Side-chain changes in a minibinder against a fungal CoA-binding domain

This site asks a small helical binder to fit a surface made largely of loops, where hydrophobic side chains and exposed backbone lie among charged groups. The binder has to cover the greasy parts without stripping water from polar atoms that it cannot pair with.

The target is a CoA-binding domain-containing protein from leotiomyceta: MTDQDMNVAVKNFLGSPRFAVAGASSDPSKFGHRVFAWYLQRSLPVTPLNPSRPSVSVSSKDYDTVPSPSALQQPKETALSVITPPSVTKKLLQEAKEAGVRAVWLQPGSFNDEILEYAMKEFPGAAVGGDGGRGGEGWCVLVDGDSGLRAAAKEQGRL

The starting design was a 63-residue minibinder, with an N-terminal loop and two helices facing the site: QNDPNSWTVREQNEIFEMIKRYILRKIREARSGETLADYQRQLAEYIARHIASQADNWARENL

Predicted starting complex, target first:
Amino acid sequence: MTDQDMNVAVKNFLGSPRFAVAGASSDPSKFGHRVFAWYLQRSLPVTPLNPSRPSVSVSSKDYDTVPSPSALQQPKETALSVITPPSVTKKLLQEAKEAGVRAVWLQPGSFNDEILEYAMKEFPGAAVGGDGGRGGEGWCVLVDGDSGLRAAAKEQGRL
Amino acid sequence: QNDPNSWTVREQNEIFEMIKRYILRKIREARSGETLADYQRQLAEYIARHIASQADNWARENL
């Protein structure tokens, strides 16, 4: 997988009409909070996924959760950011595939080589993740998201 | 509270270090002064947010 191929997947992901964040958290110190807030700060339509919490709070506002990809209102239009421990991520990706989720973005720390290989196979051209290196250093929405949004907007004729 | 998708403090610190290293790689690979400045700003903001979040958590638990 080349950086050019991943740039295409990033553009595809960020060109989606809707987004969801698995691992979203009310705790501002958590990575999942920062990623969920990233979408909110940019006024992107985003849904937090959490199997055990009815809502997630950001800046004193509450956002209703859905428990799984199958509970999304429009999964086929939804691109899913994944900030879950690897032990959870594999099952989550299987559920996302079954629900028809449009694209997936595996955040640093959320995958191992097996999980990345599964994502690339099952979401061809629509899976974002690192090179499979230890620690998952690659591709992060907090770092790559703004340039990806600009690229997606340019491709759609919005810039 | 117990959230099965939650990360421990140690795991959160590991993720912070991974992303910091990633931004540093982008800085090393930057081909223009404008791109370099953008990543330097991102790094500074990323570190500052991490420190602020740690301080807020400490205050919540201890004050």

All structures and effects described here were computed, and none was confirmed by experiment. Each round changed two binder residues in the best design so far and was judged against that design.

Round 1 was I15R+I23L, and the short version is that it likely bound far worse. Both positions are in helix 1, where I15 had rested against the target's F31 and I23 against its V143. The variant could not be placed reliably on the target. Putting a charged arginine into a hydrophobic contact is the likelier cause, although I23L was not tested separately.

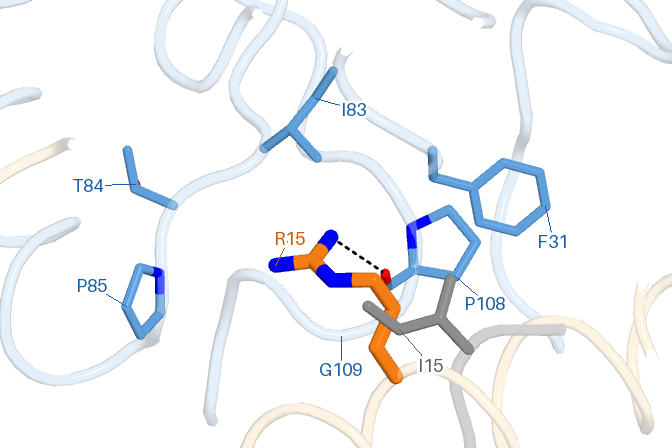
I15R, with the old side chain in gray, the new one in orange, and target residues including F31, P108 and G109 in blue. Throughout, dashed lines are the polar contacts of just the one model drawn; some don't hold up in repeat predictions, and the text doesn't count them.

In round 2, the modelling suggested that W7T+H50Q severely hindered recognition of the target. W7, in the binder's loop, had lain against target residues I83, T84, P85 and G109, with hydrogen bonds to K30 and the I83 backbone. H50 in helix 2 had no regular partner. No dependable binding arrangement emerged, plausibly because threonine is too small to replace the ring.

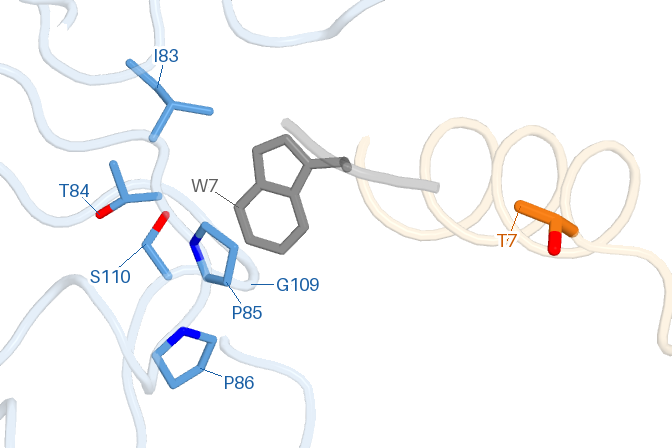
W7T overlaid on the earlier design's pose, beside target residues I83, T84, P85 and G109.

In the M18Q+S53W variant of round 3, predicted binding was weaker than in the best design so far. M18 in helix 1 had covered the target's P108 and G109, whereas glutamine touched G136. In helix 2, W53 stayed against the target's S29, and its hydrogen bond moved from the backbone of P28 to that of S29. The binder's I15 and Y46 gained contacts, but these may not have made up for uncovering the proline or accommodating a bulky tryptophan.

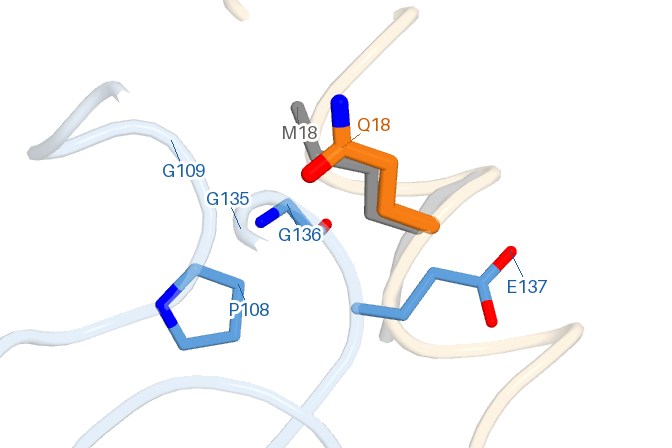
M18Q with target residues P108, G109 and G136.

Here's the deal with Q12M+H50W in round 4: it was predicted to bind far worse. Q12 in helix 1 had hydrogen-bonded to the target's S29 backbone and leaned on K30. Methionine cannot reproduce that polar bond, but the complex was too uncertain to rule out harm from the large new ring at position 50.

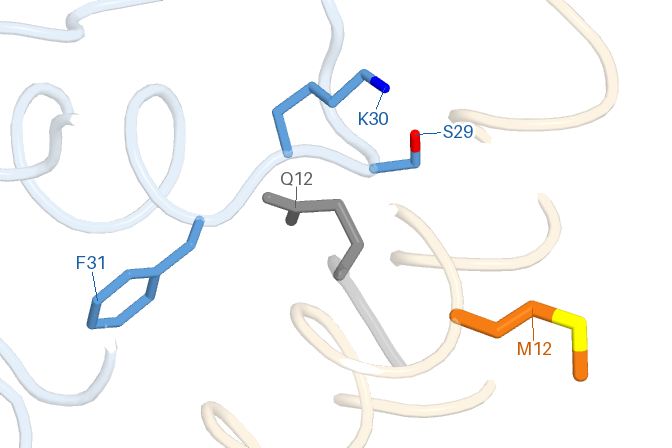
Q12M overlaid on the earlier design's pose, with target residues S29, K30 and F31.

Following N5L+H50Q in round 5, the complex showed impaired binding in the prediction. The binder's loop residue N5 had touched the target's T84, and leucine reached P51 and V88 as well. Position 50 still had no lasting contact. The contacts don't explain the loss, which shows that touching more residues need not help.

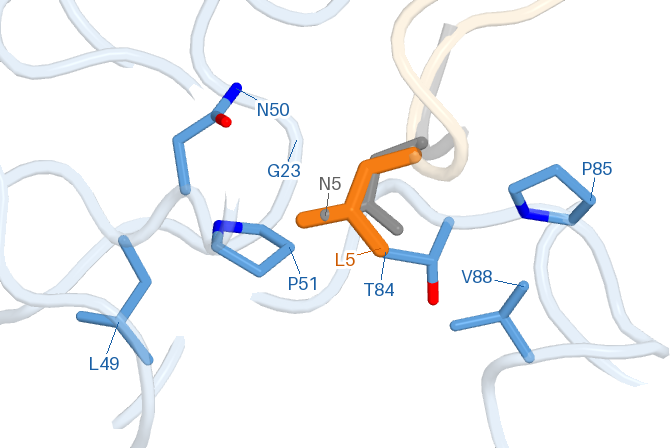
N5L among target residues including P51, T84 and V88.

Round 6's variant, N2S+W7F, came out as affinity-enhancing in the calculation and was carried forward. Position 2 had no steady partner before or after. F7 retained the contacts with target residues I83, T84, P85 and G109 and the backbone hydrogen bond to K30, while the binder's I15 gained a contact with G109. The hydrogen bond to I83 disappeared, so it was evidently dispensable. The smaller ring may simply sit more comfortably there.

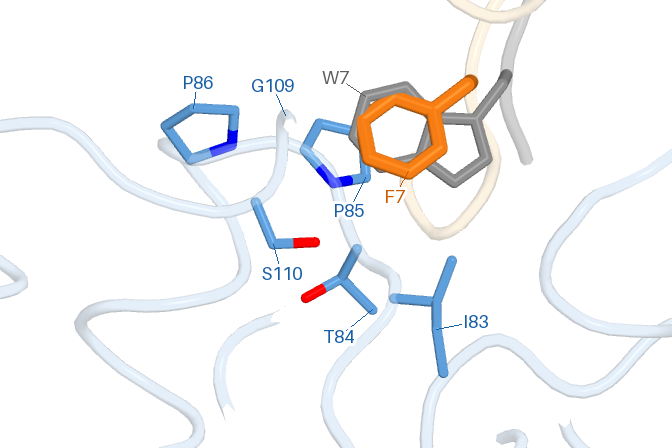
W7F with target residues I83, T84, P85 and G109.

For F7V+F16L in round 7, the short answer was likely much worse binding. Besides giving up the ring at position 7, this removed one in helix 1 that had met the target's F31. The binder had no trustworthy placement afterwards. Both replacements are hydrophobic, which suggests that size or flatness matters at one or both positions.

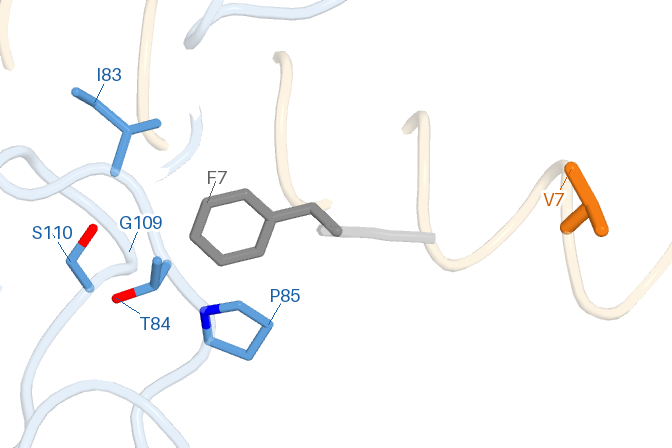
F7V overlaid on the earlier design's pose, near target residues I83, P85 and G109.

The model suggested that F7L+Y22K, in round 8, greatly hindered recognition. L7 held only the target's P85. Y22 in helix 1 had spread across target residues E137 to C140, V143 and D144, hydrogen-bonding to D144. Lysine made a salt bridge to D144 and a hydrogen bond to the G138 backbone but covered much less surface, and the binder's R21 lost its salt bridge to E137. The new polar bonds apparently could not offset the packing lost at the two positions.

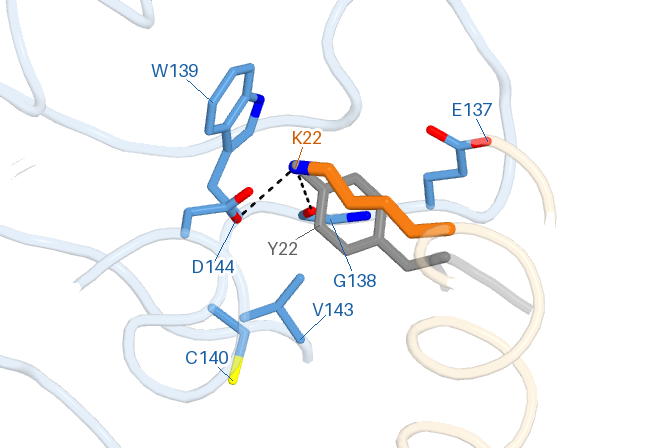
Y22K with target residues E137, G138, W139 and D144.

With S6T+Y22I in round 9, the modelled association was weaker than in the best design so far. The binder's loop residue S6 had hydrogen-bonded to the target's K30, which threonine only grazed. I22 kept much of the tyrosine's packing but no longer reached the target's C140 or D144. Each change cost a hydrogen bond, and either could account for the decline.

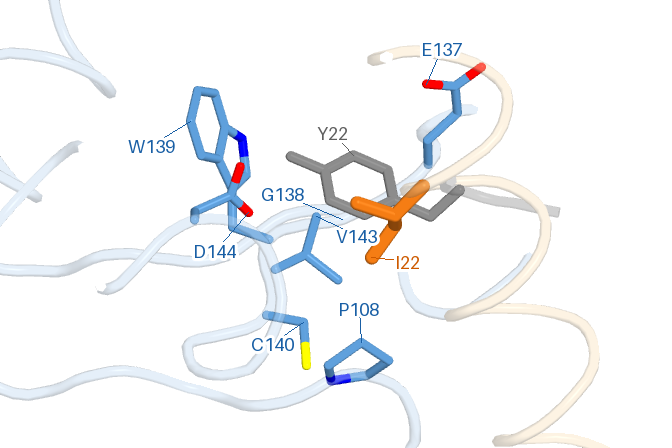
Y22I with target residues W139, C140, V143 and D144.

As for I15M+R25V in round 10, it was expected to bind far worse. Both changes are in helix 1. M15 kept the target's F31 but lost G109, and V25 gave up a salt bridge to the target's D131. Isoleucine's branched shape, the charge pair, or both may have mattered.

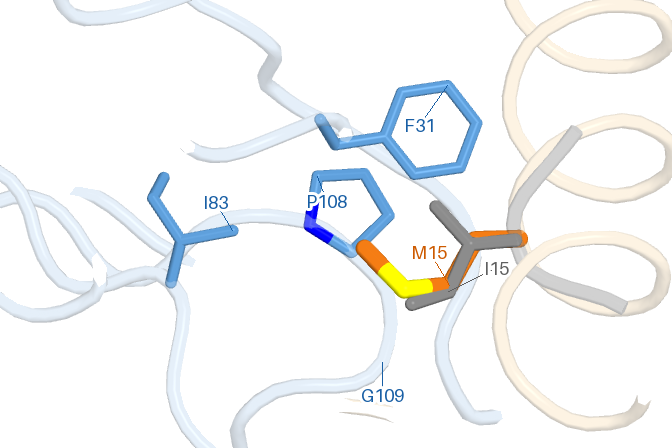
I15M with target residues F31, I83, P108 and G109.

After F7I+Q12M in round 11, computed binding was badly impaired. F7 had occupied the patch around the target's P85, and Q12 had lain against its K30 and F31. The new contacts could not be read with confidence. A non-aromatic residue at 7 and methionine at 12 had each appeared in earlier poor variants, so both are suspects.

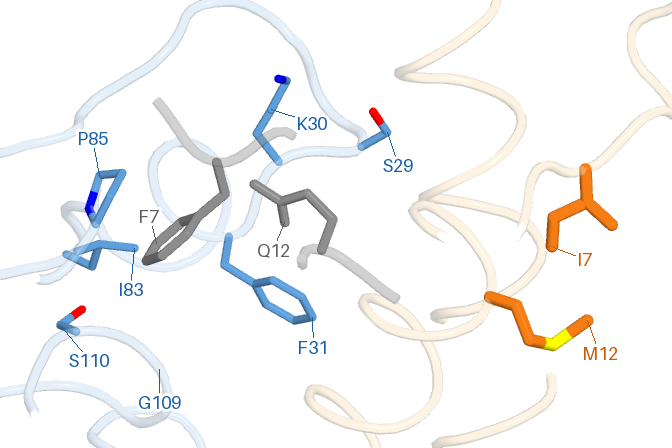
F7I and Q12M overlaid on the earlier design's pose, with target residues including K30, F31, I83 and P85.

Variant R21D+R25L, in round 12, was predicted to be strongly affinity-lowering. These helix 1 arginines had formed salt bridges with the target's E137 and D131, respectively, and without them no convincing complex was found. Removing two positive charges and adding a negative one probably suits this acidic stretch poorly.

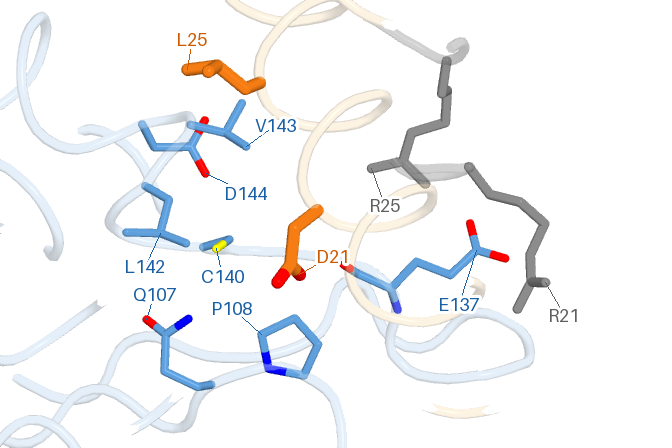
R21D and R25L overlaid on the earlier design's pose, with target residues including P108, E137 and D144.

Round 13 tried Y22L+R49I: in short, likely far worse binding. Leucine lacks the ring and hydroxyl with which Y22 had engaged the target around D144. R49 in helix 2 had pressed against the target's R34, a like charge, so replacing it might have brought relief. That points toward Y22L as the cause, though the variant's placement was too doubtful to check.

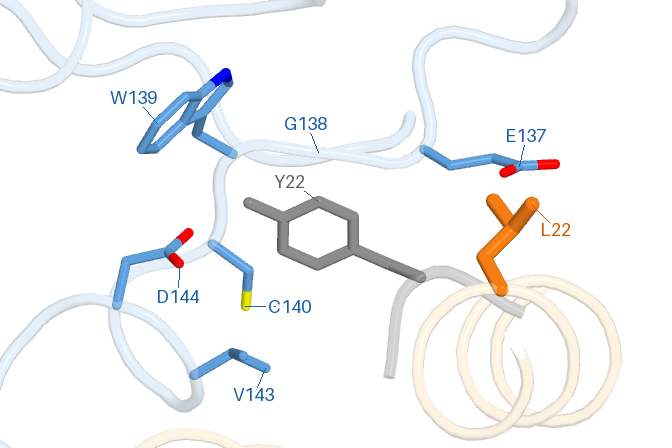
Y22L overlaid on the earlier design's pose, by target residues W139, C140, V143 and D144.

In round 14, the modelling indicated that D38E+Y46L enhanced recognition, and both helix 2 changes were kept. D38 had no consistent partner, while the longer glutamate reached the target's R150 for a salt bridge, despite nearing its D146. L46 preserved the tyrosine's contact with the target's F31. The binder's Y39 also gained packing on the target's V143, and its Q42 a hydrogen bond to that residue's backbone, so the pair may have seated the helix better.

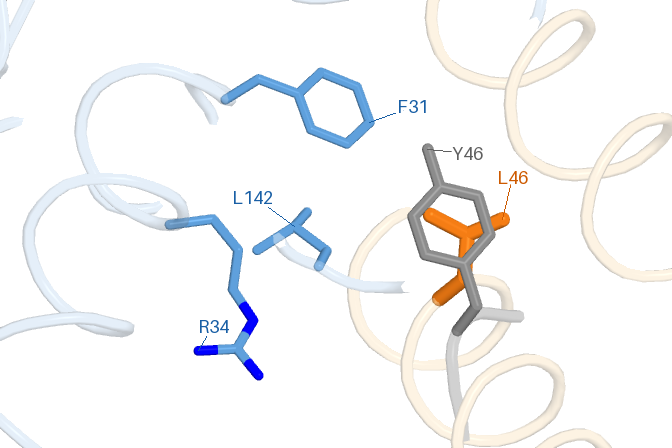
Y46L with target residues F31, R34 and L142.

In round 15's D3T+Y22N variant, predicted binding was far weaker than in the best design so far. Loop position 3 had no stable contact either way. N22 merely brushed the target's E137 and G138, and hydrogen bonds from the binder's F7, Q12 and Q42 were lost too. Such scattered losses suggest that the tyrosine helps position the whole binder.

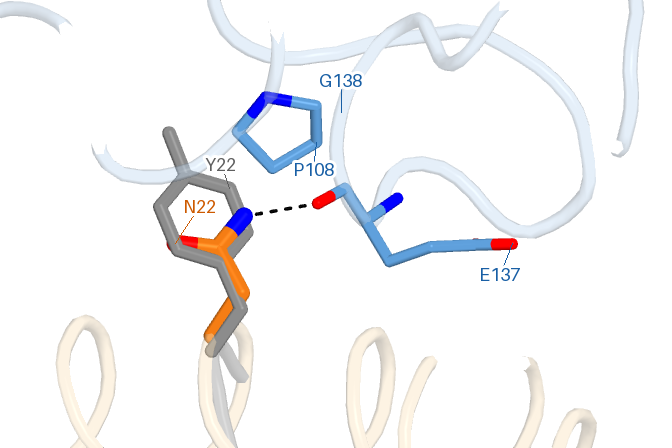
Y22N, with the old binder overlaid on the new pose, near target residues P108, E137 and G138.

Here's how Q12E+R49F went in round 16: it was computed to bind better and became the best design so far. E12 lay against the target's K30 and F31 and hydrogen-bonded to the backbone of F31 instead of S29. F49 removed the like-charge pairing with the target's R34 and covered S29, K30, F31 and R34. Both changes make the binder less positive beside a basic patch, a plausible benefit, but neither can be credited alone.

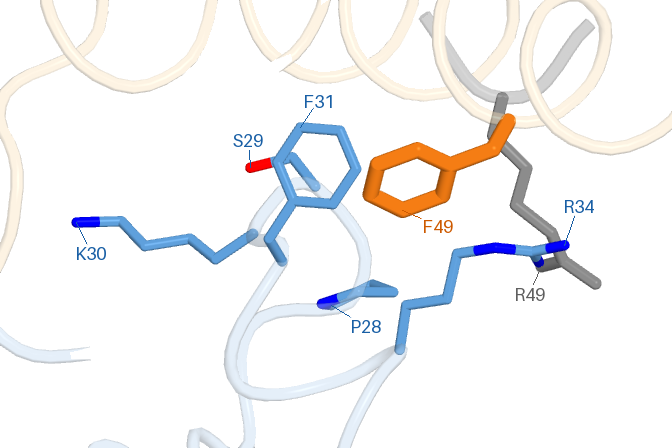
R49F with target residues S29, K30, F31 and R34.

Following P4T+E45L in round 17, modelled binding was about unchanged, and the changes were not kept. The binder's loop residue P4 had only skimmed the target's P85 and V88, and threonine found no firm partner. In helix 2, L45 gave up a salt bridge to the target's R34, and some helix 1 packing slipped. That bridge may contribute little, as is common when water competes for the charges.

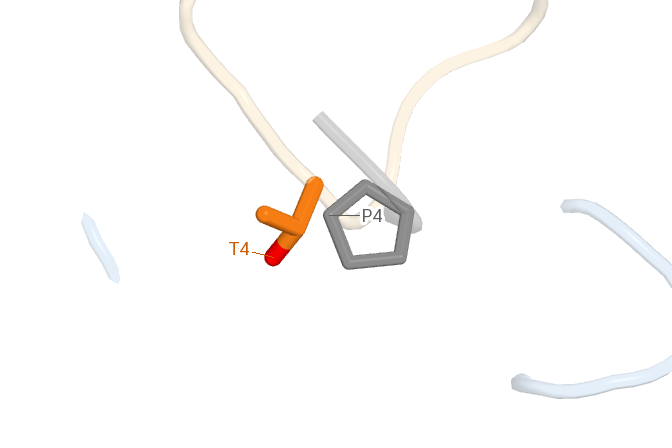
P4T, with no target residue near enough to be drawn.

Variant M18L+Q42V, in round 18, was classed as affinity-preserving by the prediction and was not carried forward. L18 kept the target's P108 and traded G109 and E137 for G136. V42 in helix 2 still touched the target's V143 but lost the hydrogen bond to its backbone. Retaining hydrophobic contact at both places may have been enough.

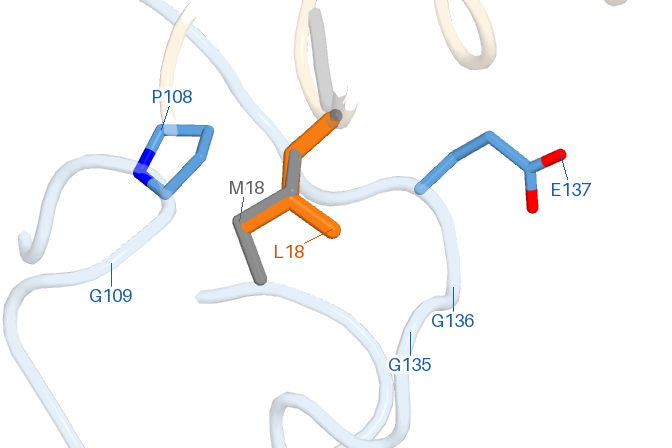
M18L with target residues P108, G109, G136 and E137.

The best design overall came from round 16 and carried N2S+W7F+Q12E+D38E+Y46L+R49F. It was predicted to bind far better than the start, with a confidently modelled interface.

Its sequence: QSDPNSFTVREENEIFEMIKRYILRKIREARSGETLAEYQRQLAELIAFHIASQADNWARENL

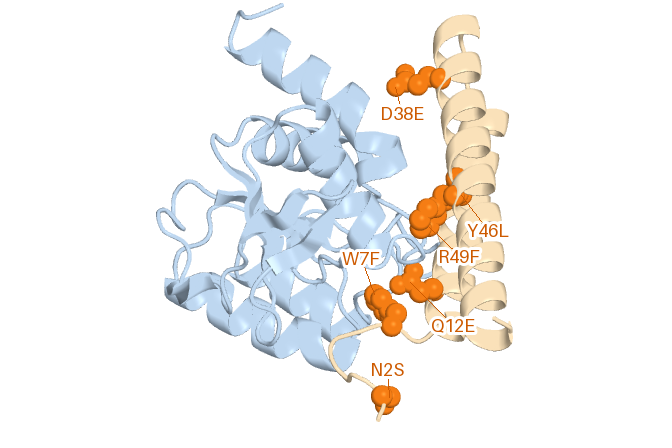
The whole final complex, with the target in pale blue, the binder in pale orange, and side chains that differ from the start as orange spheres.

For this target, the predictions favor two aromatic anchors on the binder: phenylalanine at 7, against the target's I83 to P85 and G109, and tyrosine at 22, spanning its E137 to C140 and V143 and hydrogen-bonding to D144. They also favor hydrophobic cover for the target's F31 and P108, supplied by the binder's I15, F16, I19, L46 and F49 and by methionine or leucine at 18. Around that core, the preferred designs matched local charge, with binder R21 facing the target's E137, E38 facing its R150, and E12 near its K30 while bonding to the F31 backbone.

The predictions argue against non-aromatic residues at 7, any of the tested replacements for Y22, arginine or methionine at 15, methionine at 12, and loss of the arginines at 21 and 25. Binder positions 4, 42 and 45 looked more forgiving. Since every change was made as part of a pair, the advice is firmest at 7 and 22, where several different variants agreed.